# Substitutions in a minibinder against a Bradyrhizobium acyltransferase

The target was an acyltransferase from *Bradyrhizobium*, possibly a single domain of the enzyme.

Target sequence: MTFAHGGEIRIGEWSFVGKGTRIWSAASIEIGNRVLISHSVNIFDSLTHPLGAAARHEQVRQIFTHGHPRDISLGEAPVKICDDAWISAGAMVLRGVTVGQGAVVAAGAVVTKDVAAFSVVAGNPAVLVRELRPDER

The site lay mainly on the strands and loops near the target's N-terminus, where an 84-residue minibinder paired its first and sixth strands with the target backbone.

Starting binder: QFRVIIKPPSSDDDDTDVEVTDMELQRVEISPGSTKYVYKRKMTFASGRRITQIIIAEYNKFLGMGELQLEYYDDDTGEEIDAQ

All structures and binding effects described here were predicted by computation, and none was measured in an experiment. Each round made substitutions in the working design, the best binder up to that point.

## Round 1: N60V, L68W, Q69Y

N60V, L68W and Q69Y together gave a far poorer predicted binder. Binder L68 had packed against target I9 and I23, and binder Q69 against target R22. The variant could not be placed with confidence. Tryptophan may have been too bulky at position 68, although its effect was not isolated.

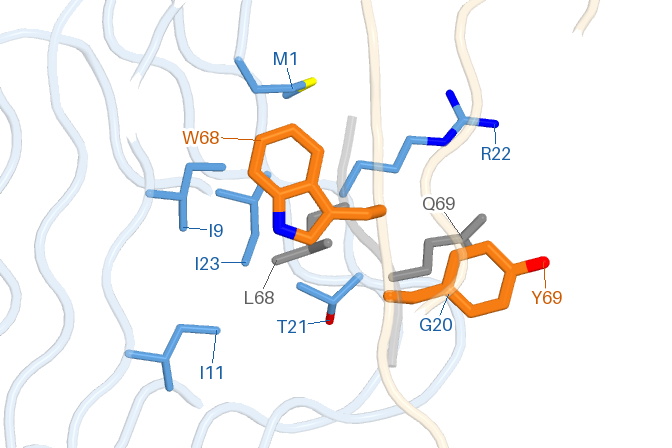
L68W and Q69Y near target I9, R22 and I23, with old side chains gray, new ones orange and target residues blue. The close-ups each come from a single predicted structure, whose polar contacts are dashed; a bond that most other predictions lack is treated as absent in the text.

## Round 2: D82S

D82S was predicted to be neutral and was not kept. The aspartate had made no lasting contact and the serine only grazed target F16, suggesting that neither contributed much.

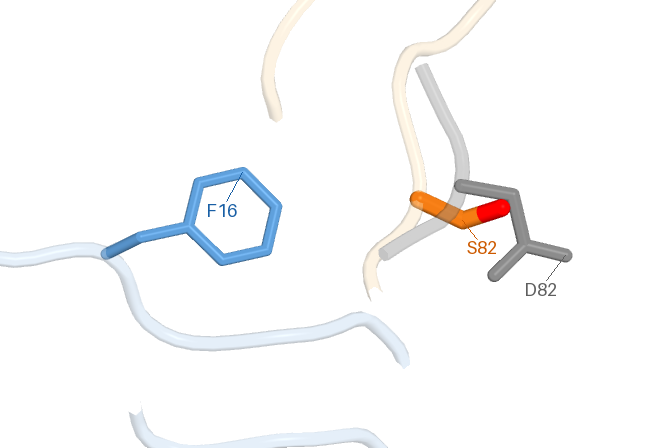
D82S beside target F16.

## Round 3: F62L, L70Q

F62L with L70Q was predicted to weaken binding. Binder F62 had rested on target I63, which leucine hardly reached. At position 70, glutamine retained the contact with target V17 but lost target I11. Reduced hydrophobic packing at either site could explain the result.

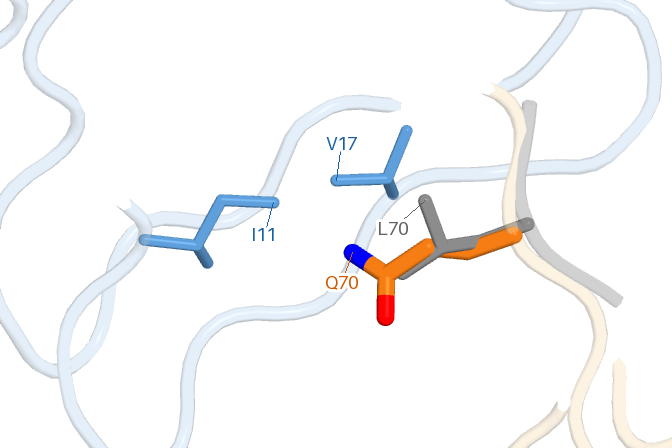
L70Q with target I11 and V17.

## Round 4: P9Q, M65T, I81M

The variant carrying P9Q, M65T and I81M was predicted to bind worse. Binder M65 had spanned target W24, S25, A26, F44 and S46, whereas the shorter threonine reached only W24 and S25. Position 9 also lost a backbone hydrogen bond to target R70, so threonine may not have acted alone.

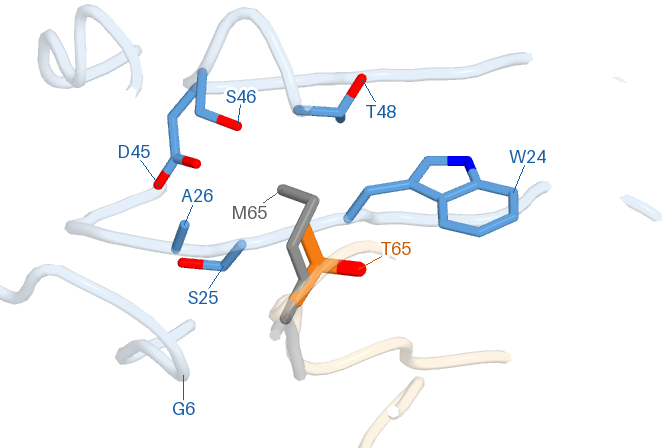
M65T among target W24, S25, A26 and S46.

## Round 5: F45V, G66S

F45V plus G66S was predicted to be strongly deleterious. Binder F45 had packed against target W14, and binder G66 had formed a backbone hydrogen bond with target S25. No reliable complex emerged for the variant, perhaps because an aromatic contact was removed or because serine crowded the paired strands.

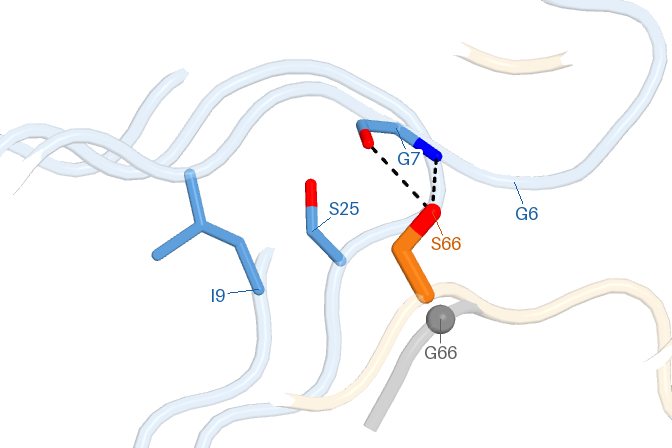
G66S near target G6, G7, I9 and S25.

## Round 6: S10I, S11D, E67P

S10I, S11D and E67P were jointly predicted to be neutral and were not adopted. Proline gave up the salt bridge to target R22 but lay against that residue and target W24. The binder also shifted, with its R3 gaining backbone bonds to target G7 and I9, which may have offset the loss.

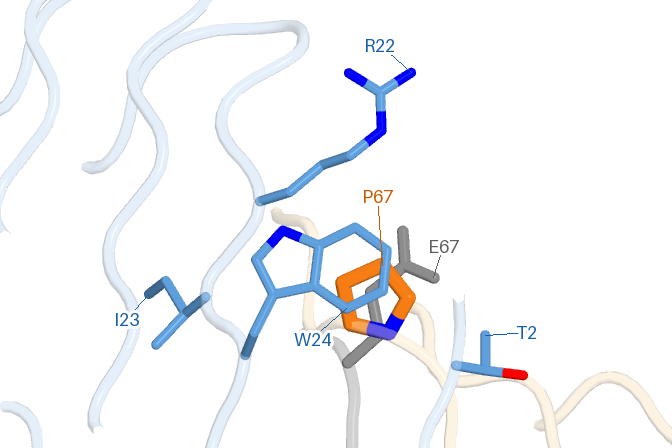
E67P beside target R22, I23 and W24.

## Round 7: Q1P

Q1P left predicted binding about the same, and the starting sequence remained the working design. Proline kept the contact with target G12 and added target E13, apparently to little effect.

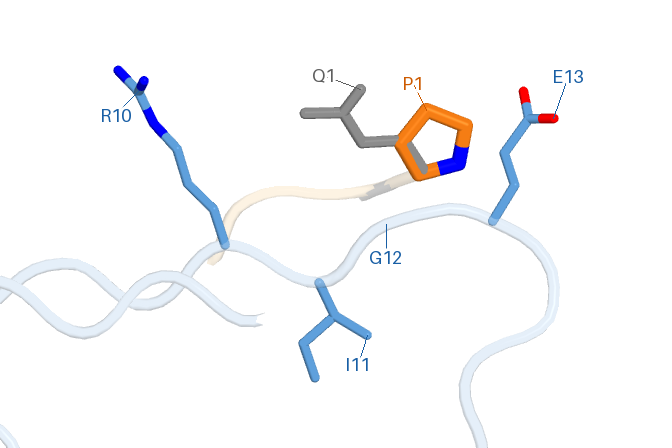
Q1P near target G12 and E13.

## Round 8: Q1P, M23I, Q84N

Q1P, M23I and Q84N produced a better predicted binder, which became the working design. Binder Q84 had simply rested against target H39, while the shorter asparagine also hydrogen-bonded to target S38 and H39. Binder I23 made no steady contact.

The first strand changed register too: binder P1 moved to target H5, and binder R3 paired with the backbone of target G7 and I9. The asparagine's bonds were a plausible source of the gain, but only Q1P had been tested alone.

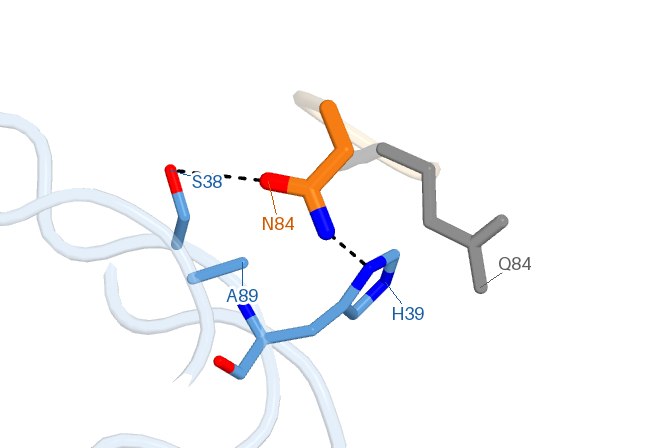
Q84N with target S38 and H39.

## Round 9: K7A, P9G

K7A with P9G was predicted to be deleterious. Alanine preserved the lysine's backbone bond to target I11 and its packing on target G12 and E13. Glycine lost the proline's contact with target W14 and may have loosened the loop, making it the likelier cause.

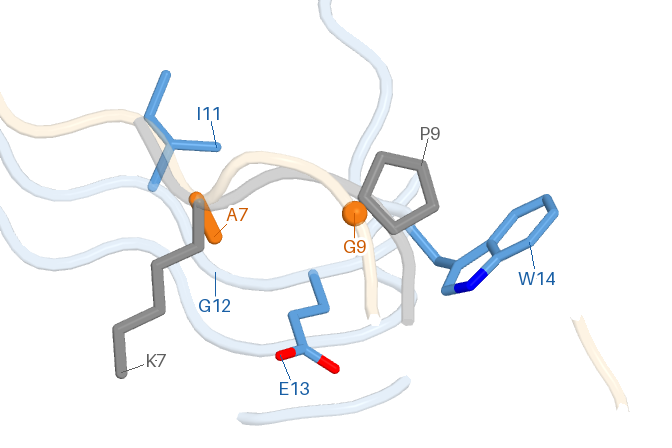
K7A and P9G along target I11, G12, E13 and W14.

## Round 10: P8H, S10Y, L63S

Combining P8H, S10Y and L63S was predicted to weaken binding. Binder S10 had hydrogen-bonded with target E13 and W14, which tyrosine merely brushed. Serine at position 63 kept a backbone bond to target H68 but lacked the leucine's packing on target W24. Either loss could have mattered.

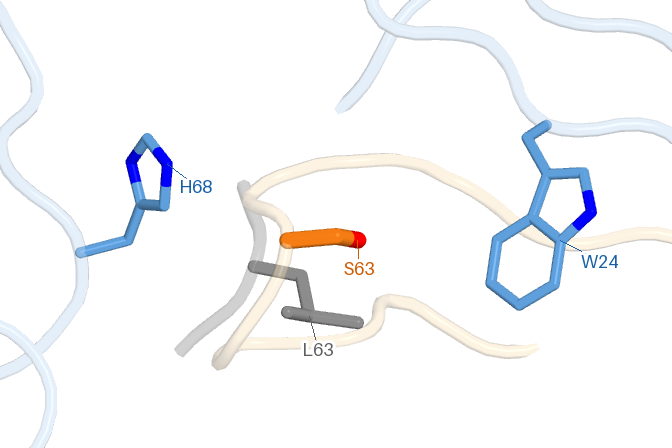
L63S with target W24 and H68.

## Round 11: V4R

V4R alone gave a much poorer predicted binder. Valine had only lightly touched target I9, yet arginine found no steady partner, and binder L68 lost its packing on target I23. A long, charged side chain probably disturbed the fit around this hydrophobic patch.

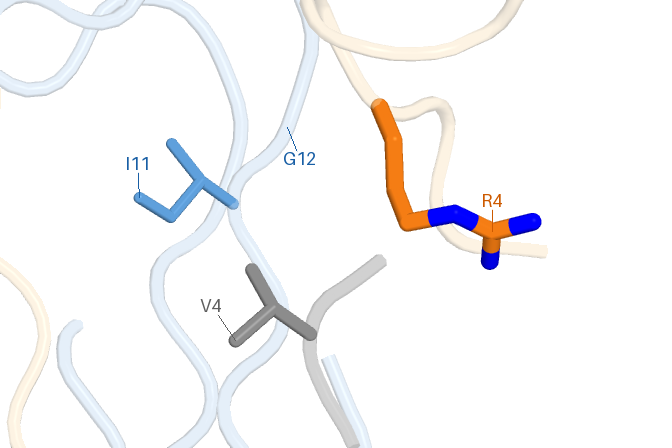
V4R near target I11 and G12, with the old binder overlaid on the new pose.

## Round 12: I6L, L68I, E71M

With I6L, L68I and E71M, the design was predicted to bind worse. Position 6 still packed on target I11, position 68 still met target I9 and I23, and position 71 remained without a partner. The contacts did not explain the decline.

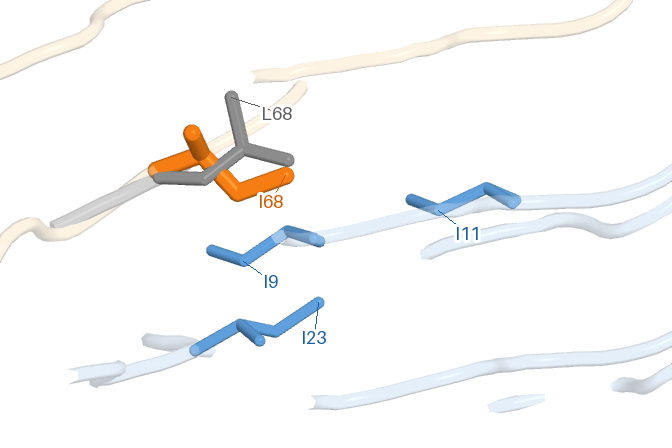
L68I among target I9, I11 and I23.

## Round 13: E67D, E71Q, D82Y

E67D, E71Q and D82Y were predicted to be neutral together and were not carried forward. Aspartate at position 67 maintained both the salt bridge to target R22 and the packing on target W24. Binder Y82 reached target K19 without evident net benefit.

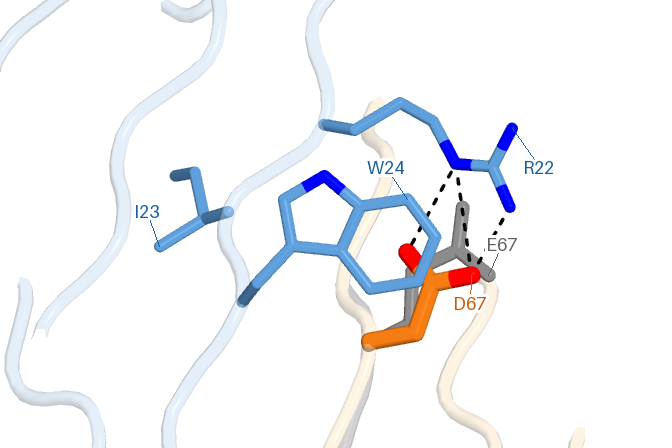
E67D beside target R22 and W24.

## Round 14: F2L, M65A, L70G

F2L, M65A and L70G were predicted to weaken binding greatly. Binder F2 had contacted target I9, binder M65 the surface around target W24, and binder L70 target V17. The variant had no dependable placement, probably because so much hydrophobic bulk was removed at once.

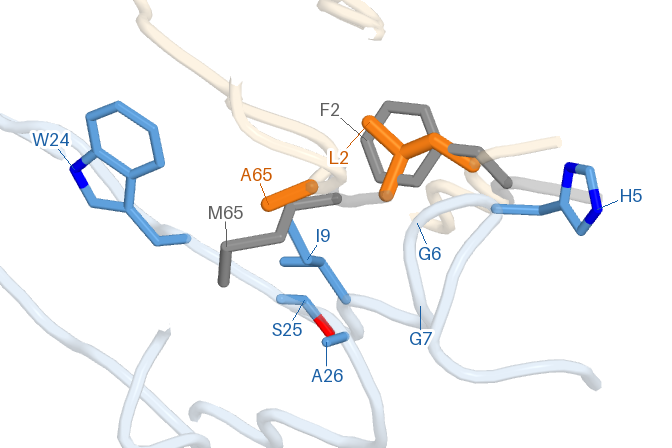
M65A and F2L near target I9, W24, S25 and A26.

## Round 15: Y59F, E71M, N84Q

Y59F, E71M and N84Q made little difference to predicted binding, so the working design stood. Phenylalanine stayed against target H5 and G6 but lost the hydroxyl's bond to the backbone of target A4. Glutamine lost the bonds to target S38 and H39, which cast doubt on asparagine as the sole cause of the round 8 gain.

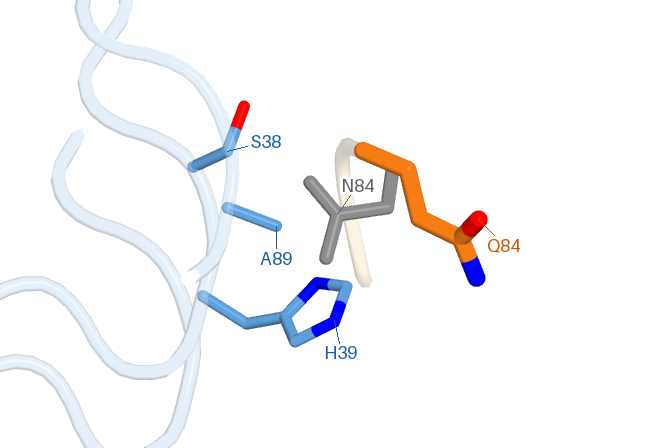
N84Q with target S38 and H39.

## Round 16: V4I, I5P, K7I

The V4I, I5P and K7I variant was predicted to bind far worse. Binder I5 and K7 had bonded to the target backbone along I9 to I11. Those bonds disappeared, as did those from binder R3 to target G7 and I9. Proline lacks an amide hydrogen and was the likeliest disruptor of this strand pairing.

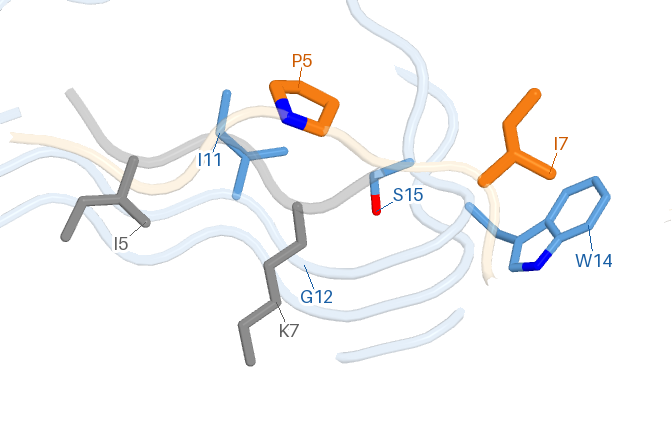
I5P and K7I near target I11, W14 and S15, with the old binder overlaid on the new pose.

## Round 17: K7D, I81V

K7D with I81V was predicted to be beneficial, and both entered the working design. Aspartate kept the lysine's contacts with target I11, G12 and E13, while valine, like isoleucine, only skimmed target F16. Binder S10 gained a backbone hydrogen bond to target E13, hinting at a better-seated loop, but the substituted residues' own contacts offered no explanation.

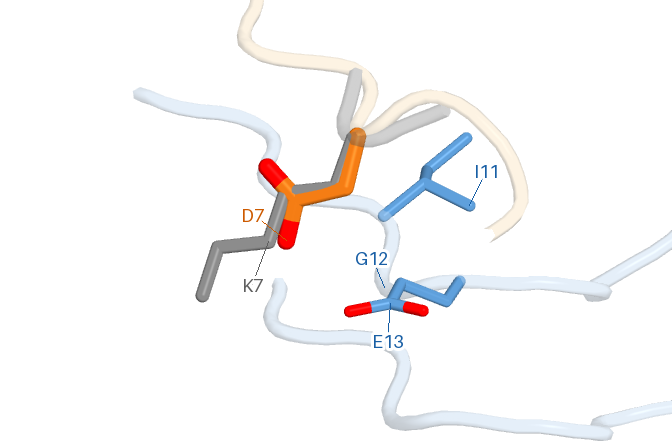
K7D beside target I11, G12 and E13.

## Round 18: A57Y

A57Y was predicted to strengthen binding and was kept. Tyrosine retained the packing on target F3 and added a hydrogen bond to the backbone of target H5. Its reach and hydroxyl probably accounted for the gain, although binder F2 also moved from target I9 onto target A4, H5 and G7.

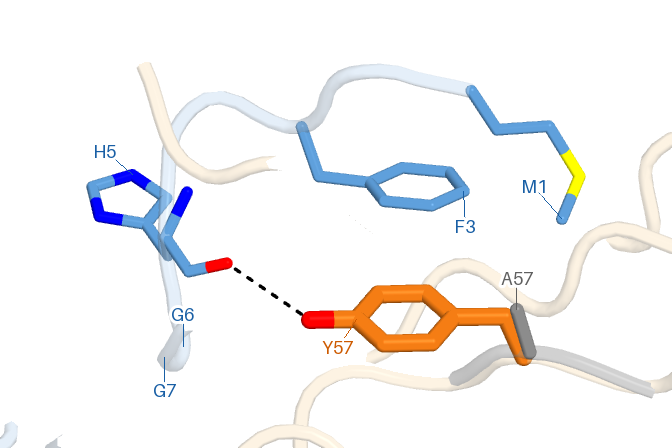
A57Y with target F3 and H5.

## Round 19: Y39F, L63S, N84L

Y39F, L63S and N84L yielded a far poorer predicted binder. Position 39 lost target F3, position 63 traded target W24 and T48 for target H68, and leucine at position 84 lost the hydrogen bonds to target S38 and H39. Both variants containing L63S had thus lost its tryptophan contact and fared worse, though neither isolated it.

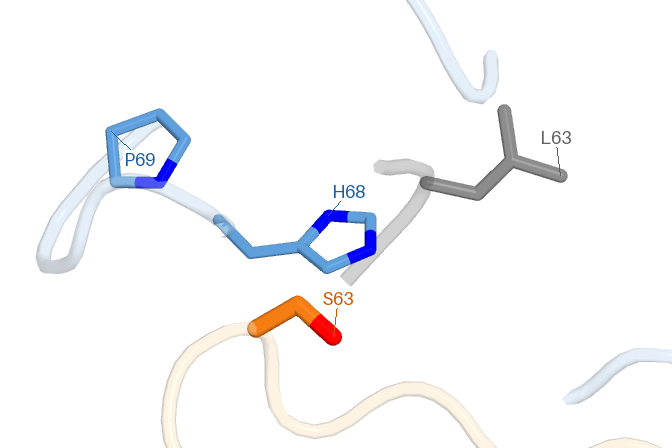
L63S near target H68 and P69, with the old binder overlaid on the new pose.

## The final design

The best design came from round 18 and carried Q1P, K7D, M23I, A57Y, I81V and Q84N. It was a far better predicted binder than the start, with a confidently modelled interface.

Final binder: PFRVIIDPPSSDDDDTDVEVTDIELQRVEISPGSTKYVYKRKMTFASGRRITQIIIYEYNKFLGMGELQLEYYDDDTGEEVDAN

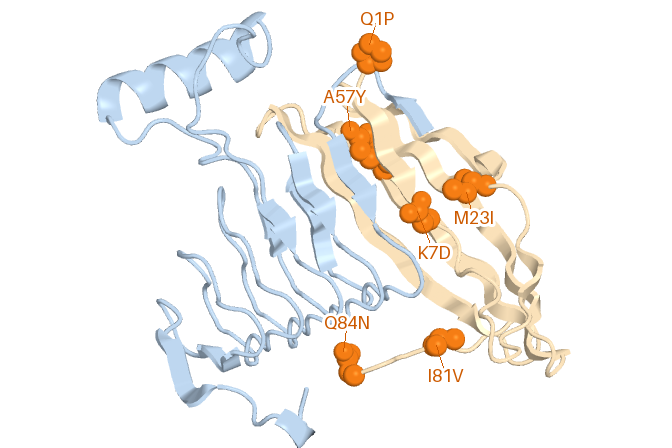
The final complex, with the target pale blue, the binder pale orange and side chains that differ from the start as orange spheres.

## What this target wanted from a binder

The predictions favored backbone pairing along two strands: binder R3, I5 and D7 with target I9 and I11, and binder G66 and L68 with target S25 and I23. Around these they favored hydrophobic side chains, with binder L68 on target I9 and I23, binder L70 on target V17, and binder F62 on target I63. Binder L63 and M65 covered target W24, while binder P9 and F45 covered target W14.

Tyrosine at binder position 57, offering both packing and a hydrogen bond, was the only predicted gain isolated by a single substitution. Short polar residues at positions 7 and 84 had less direct support; in the final model, binder D7 formed a salt bridge with target R10, and binder N84 bonded to target S38 and H39. The salt bridge from binder E67 appeared replaceable.

The predictions most clearly disfavored arginine at binder position 4. Combined substitutions also argued against proline at position 5, added bulk at positions 66 and 68, and smaller or more polar replacements for the hydrophobic contact residues.